# Nanobody substitutions against the YCII-related target

YCII-related target: MSRGEVRTVGIPDRNVSARGLVRAPWLNVGMQTFAITYVYSEDTAALDEHRPAHRAYLSALAASGSLLASGPVRQEDMTGALIIVQAPHAGAAIALLEGDPFWQQGLVLDRAVVEWNIVIGAWAETE

Starting nanobody (each chain is numbered sequentially): QVQLQESGGGLVQPGGSLRLSCAASGSGFRIILMGWYRQAPGKQREQVATILESGDTLYADSVKGRFTISRDNAKNTVYLQMNSLKPEDTAVYYCNAGYLTSRDEGDNSWGQGTQVTVSS

A model of the two together, with the target as the first chain:
């Protein structure tokens, strides 16, 4: 019984519906939030080839509650992604993503990990 | 779709131990991660322990050193060994699996939950 009635991509209520009353991903109390950025290879053909598997992998993480959001980003002439996960520490956040086909195929040229304390906004932790 | 069956909950005294099991069944899927979450009355659900396809494990700080997650790939089953149990570990424990379908689409499944009660 989770229902998409809700809602809301990546920000349902804390943990989603009953069976997936797993209302919102950020309901993982006691975990930290990490923002991870990827810089992609310029090999757009390889990116396009592996993008379905990459999205499937991230979707499985999102469905389990480990990934809050992911999406492509552009800065000037470079492409990449911003990926928001919950994990107990930075090494664990990295481990969650090392099964990503883009990483495994060498299509991520650089990545950065920062702990992100969300204090204002719809994703801010509630008490 | 992956179906999860939990077992092993019950009533135990403080300091005691329990072992939870979660068996995954179905065909045509590739499990990316499995793990345990718990929810006590009046509290938010929290992650307890997760094991990745790689074998790497993740633990909430509140259980590190006391709980161990492990996996038997032949049985598609994960276990949560809970030692040194405290009253604050009392909760319904839910198993979750994140997986890829045969079409490489991400999905997840939850078990129905198993009650763990730690009380004198």
């Amino acid at each position: 019984m989770s229902r998409g009635e809700v809602r809301t991509v990546g920000i349902p209520d804390r943990n989603v519906s009953a069976r997936g009353l797993v209302r919102a991903p950020w309901l993982n109390v006691g975990m930290q939030t990490f923002a991870i950025t990827y810089v992609y290879s310029e090999d757009t053909a390889a990116l396009d080839e592996h993008r379905p598997a990459h999205r499937a992998y991230l979707s499985a993480l999102a469905a389990s509650g480990s990934l809050l959001a992911s999406g492509p980003v552009r800065q000037e002439d470079m492409t990449g992604a911003l990926i928001i996960v919950q994990a107990p520490h930075a090494g664990a956040a990295i481990a969650l993503l090392e099964g990503d086909p883009f990483w495994q195929q060498g299509l991520v040229l650089d990545r950065a990990v920062v702990e992100w304390n969300i204090v204002i906004g719809a994703w801010a932790e509630t008490e | 779709q992956v179906q999860l069956q939990e077992s092993g909950g019950g009533l135990v005294q403080p300091g005691g131990s329990l072992r939870l099991s979660c068996a995954a069944s179905g065909s045509g899927f590739r499990i990316i991660l499995m793990g345990w979450y718990r929810q006590a009355p009046g509290k938010q659900r929290e992650q307890v322990a997760t094991i990745l396809e790689s074998g790497d494990t993740l633990y909430a700080d509140s259980v590190k050193g006391r709980f161990t997650i492990s996996r038997d790939n032949a049985k598609n089953t994960v276990y949560l060994q809970m030692n040194s149990l405290k009253p604050e570990d009392t909760a319904v424990y839910y198993c979750n699996a994140g997986y890829l379908t045969s079409r490489d689409e991400g999905d997840n499944s939850w078990g129905q939950g198993t009650q763990v009660t730690v009380s004198s």

Every structure and binding outcome here is a computed prediction, and none has been measured.

## Round 1: Y59N

According to the structural model, Y59N leaves binding essentially unaffected. In CDR2, the tyrosine only grazes target P88, and asparagine similarly brushes P88 and M31. The ring appears to contribute little, and the baseline keeps Y59.

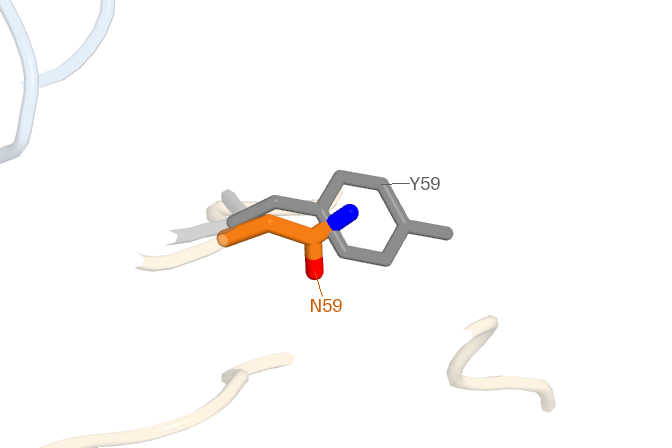
Close-up of Y59N, with the old side chain gray and the new one orange; target residues, blue elsewhere, are too distant to be drawn. Dashes in these pictures mark polar contacts in a single prediction; the text counts only contacts that most of the models share.

## Round 2: G98R

Should G98R be made, recognition of the target is predicted to deteriorate sharply. This CDR3 glycine lightly touches target A60 and S64, whereas the arginine variant cannot be placed reliably. A long, charged side chain probably has no room against this helix. G98 stays.

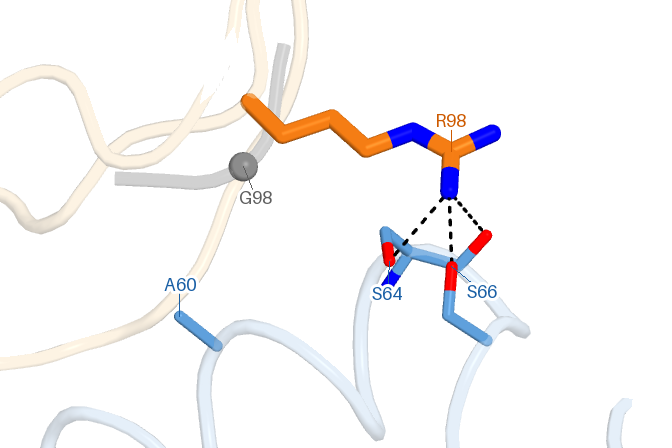
G98R with target A60, S64 and S66.

## Round 3: L100V

In the L100V variant, predicted recognition is greatly improved over the baseline. Both side chains rest against target A56, but the pose shifts with valine. Binder I32 gains contact with target L61, binder N96 hydrogen-bonds to target S64, and binder D104 meets target P52. The shorter hydrophobic side chain may let CDR3 settle more snugly along the helix. L100V enters the baseline.

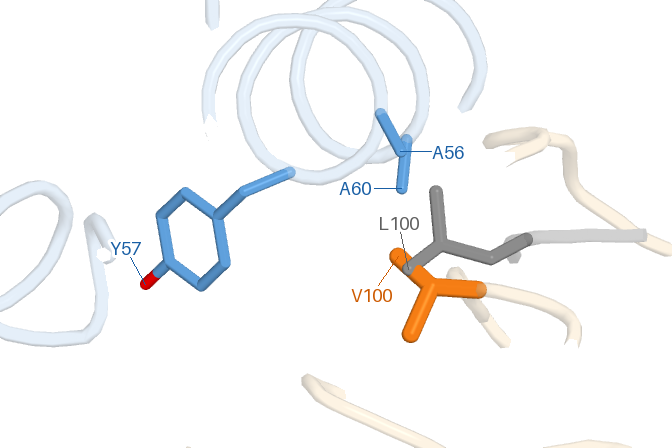
L100V with target A56, Y57 and A60.

## Round 4: I32S

If I32S were made, binding would probably be severely compromised. The CDR1 isoleucine covers a hydrophobic patch formed by target Y57, A60 and L61. With serine, the nanobody adopts another pose, in which this position contacts target A53 instead. A small, polar residue seems unable to anchor the loop on that patch, and I32 is retained.

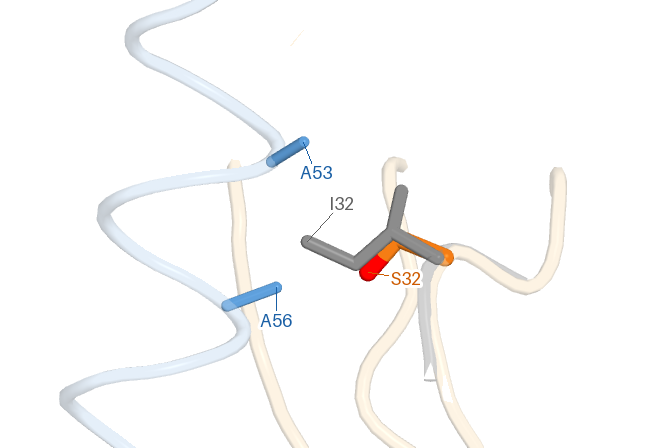
I32S with target A53 and A56, the old binder laid onto the new pose.

## Round 5: G98T

The G98T form is predicted to grip the target far less tightly. In the baseline, the glycine backbone hydrogen-bonds to target S64. Threonine instead presses against target A60 and S64, the pose shifts, and binder N96 loses both its hydrogen bond and its packing with S64. A new hydrogen bond from binder R30 to the backbone of target G99 does not compensate. Even a modest side chain appears to disturb this close fit, so G98 remains.

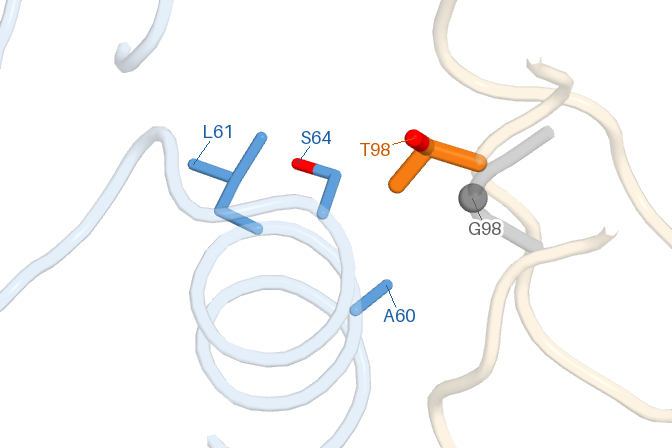
G98T with target A60, L61 and S64.

## Round 6: G106I

The model indicates that G106I greatly decreases binding. The CDR3 glycine skims target A56, S59 and A60, while isoleucine lies against target P52, R55 and A56 in a different pose. The branched side chain may crowd the helix or prevent a loop conformation that glycine allows. The baseline is unchanged.

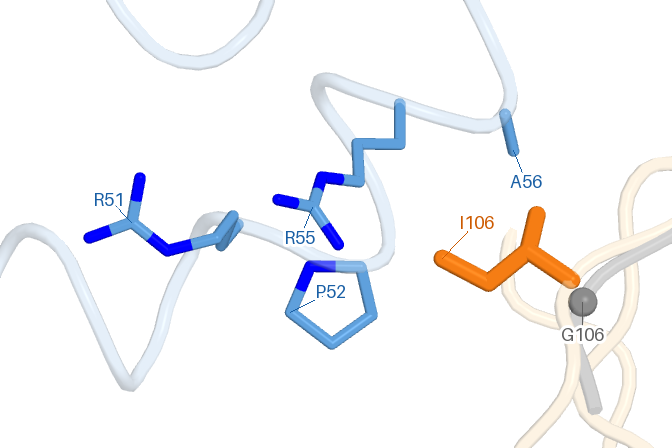
G106I with target R51, P52, R55 and A56, the old binder laid onto the new pose.

## Round 7: A97V

With A97V, recognition is expected to continue largely unaltered. The CDR3 alanine has only a marginal contact with target S64, and valine makes no consistent contact. The pose shifts, removing the contact of binder I32 with target L61 and the hydrogen bond of binder N96 to target S64. The contacts do not explain why these losses are tolerated. A97 is kept.

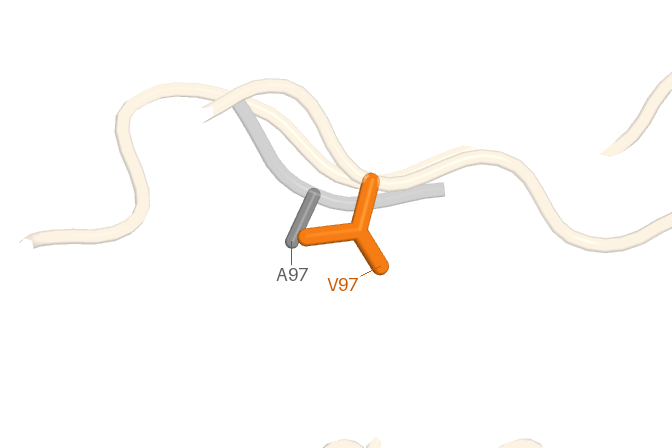
A97V, with no target residue close enough to be drawn.

## Round 8: D56Y

In the D56Y variant, modelled recognition is improved over the baseline. The CDR2 aspartate contacts only target A95. Tyrosine lies against both A92 and A95 and hydrogen-bonds to the A92 backbone. An aromatic ring plausibly suits this alanine-rich helix better than a carboxylate, covering nonpolar surface while still offering a polar tip. D56Y is carried forward.

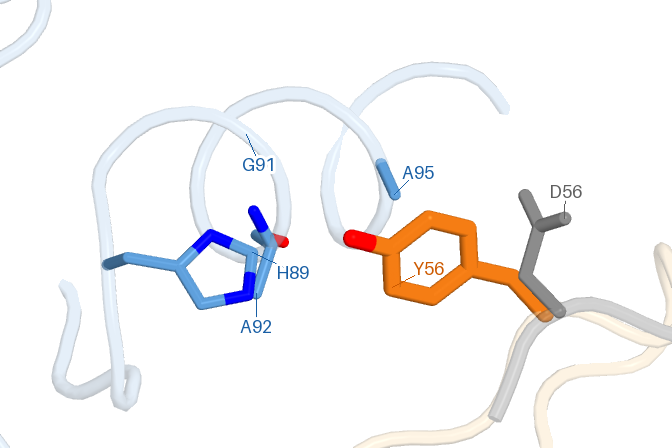
D56Y with target H89, G91, A92 and A95.

## Round 9: V100K

Were V100K made, binding would probably be badly compromised. Lysine still meets target A56, but binder I32 loses target L61, and binder Y56 loses its hydrogen bond to target A92. Together with the leucine result, this suggests that longer side chains at binder position 100 seat the nanobody less well; the charge may add to the cost. V100 stays.

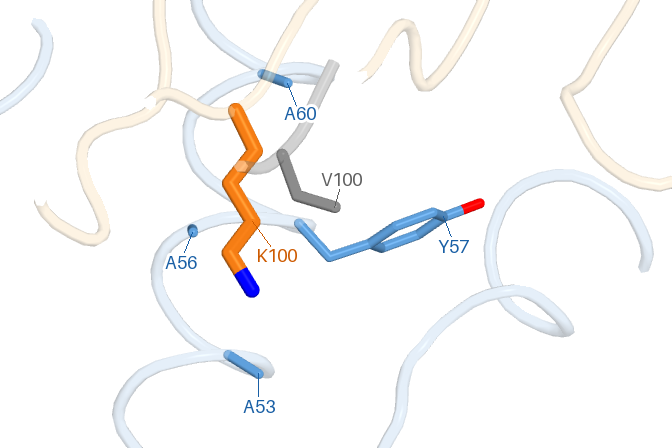
V100K with target A53, A56, Y57 and A60.

## Round 10: G98L

The G98L form is expected to hold the target much less tightly. The glycine's backbone hydrogen bond to target S64 gives way to a model with no dependable binding position. Charged, polar and hydrophobic replacements all fare poorly here, which points to a lack of space. The baseline keeps glycine.

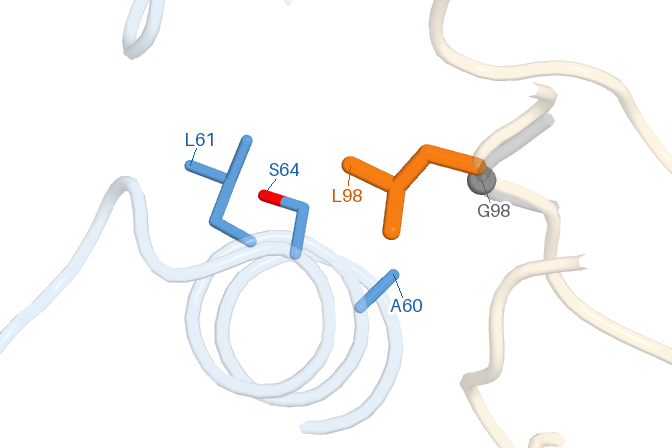
G98L with target A60, L61 and S64.

## Round 11: E105G

According to the model, E105G decreases binding substantially. Glutamate and glycine each make only glancing contact with target A56, so the direct contact does not account for the result. Elsewhere, binder L33 loses target L61 and S64, and binder D104 loses target P52. Glycine may make CDR3 too flexible to hold its shape. E105 is retained.

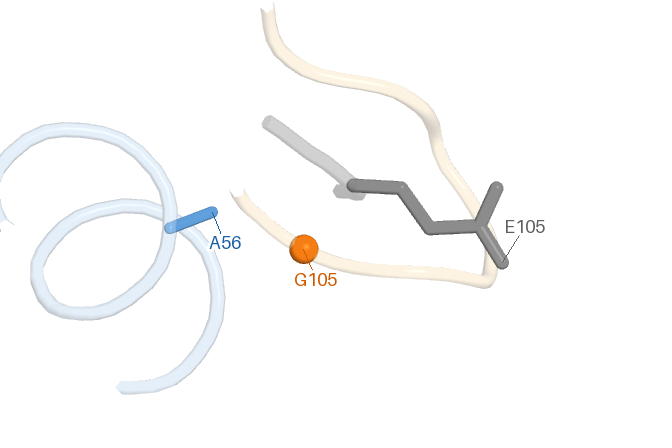
E105G with target A56.

## Round 12: N108S

Should N108S be made, recognition is predicted to improve. Both residues contact target A63 and hydrogen-bond to its backbone, but serine also meets target S64. The smaller side chain may bring this part of CDR3 closer to the end of the helix, although binder L33 loses contact with target L61. N108S joins the baseline.

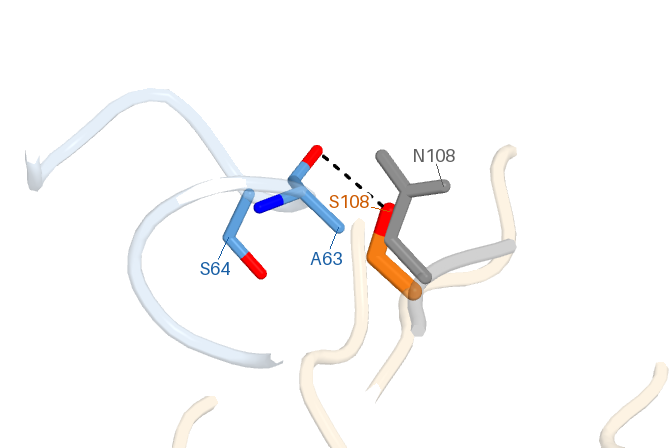
N108S with target A63 and S64.

## Round 13: A97P

In the A97P variant, computed recognition is far poorer than in the baseline. Alanine only brushes target S64, yet with proline the model finds no convincing arrangement of the complex. Because valine is tolerated, the likely cause is proline's constrained backbone and missing amide hydrogen, which could distort the base of CDR3. Alanine remains.

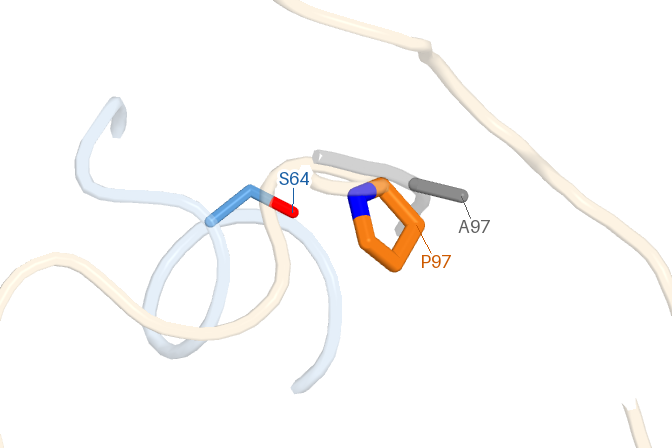
A97P with target S64, the variant laid onto the earlier design's pose.

## Round 14: S108D

If S108D were made, binding would probably be almost untouched. Aspartate keeps the contacts with target A63 and S64 but trades the A63 backbone hydrogen bond for a salt bridge with target R14. Binder L33 also regains target L61. The gains may simply offset the lost hydrogen bond and the cost of desolvating a charge. S108 stays.

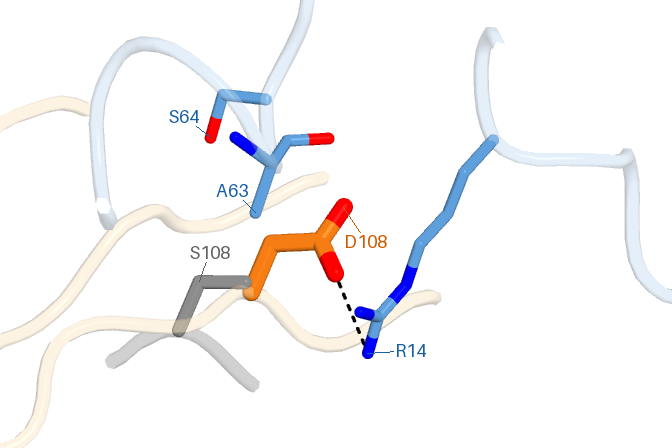
S108D with target R14, A63 and S64.

## Round 15: L58F

The L58F form is predicted to grip the target about as tightly as the baseline. The CDR2 leucine contacts target P88 and A92, and phenylalanine additionally reaches target L96. However, the pose shifts and binder L33 loses target S64, which may cancel the benefit. L58 is kept.

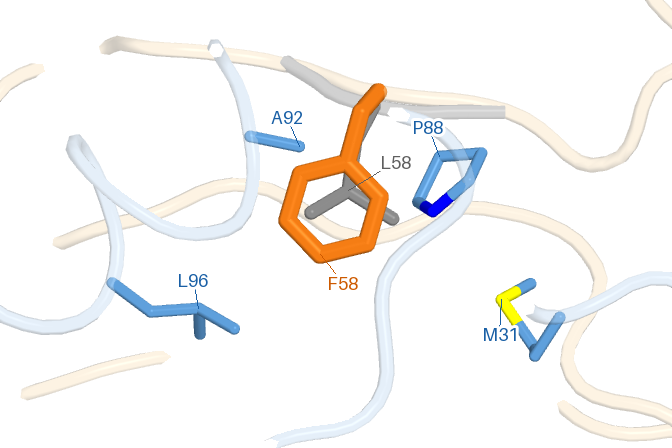
L58F with target M31, P88, A92 and L96.

## Final design and target preferences

The best design carries D56Y+L100V+N108S. It is predicted to bind far better than the starting nanobody, and its interface is modelled with confidence.

Final sequence: QVQLQESGGGLVQPGGSLRLSCAASGSGFRIILMGWYRQAPGKQREQVATILESGYTLYADSVKGRFTISRDNAKNTVYLQMNSLKPEDTAVYYCNAGYVTSRDEGDSSWGQGTQVTVSS

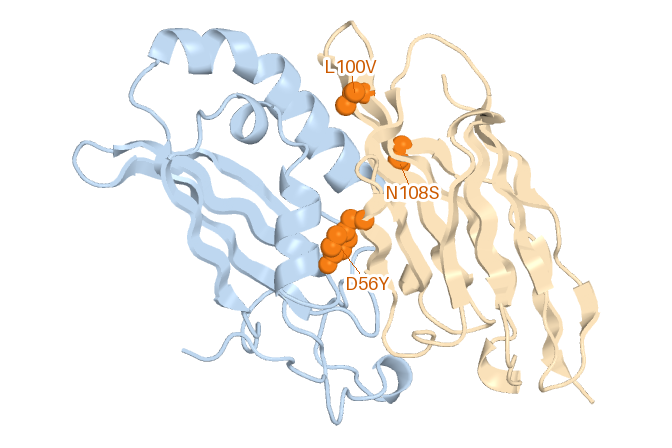
The final complex, with the target pale blue, the binder pale orange and the side chains that differ from the start as orange spheres.

The predictions favor a close fit along the target helix spanning P52 to S64. On the binder, this calls for a hydrophobic I32 over target Y57, A60 and L61, a compact V100 against target A56, and glycines at 98 and 106. Binder D104 contacts target P52 and A53. At the other end of the helix, binder L33 rests on target S64, binder Y37 and N96 hydrogen-bond to it, and binder S108 hydrogen-bonds to the target A63 backbone. A small polar residue suits position 108, with aspartate doing about as well as serine.

Around target P88, A92, A95 and L96, the predictions favor nonpolar or aromatic CDR2 side chains: L52, Y56, and leucine or phenylalanine at 58. Binder Y56 keeps its packing in the final model, though its hydrogen bond is no longer evident. Framework Q44 and Q47, which are untested, add contacts with target R14 and with N28 and M31, respectively.

The binder changes that the predictions disfavor are added bulk at 98 or 106, a long side chain at 100, a small polar residue at 32, and substitutions likely to disturb the shape of CDR3, such as proline at 97 or glycine at 105.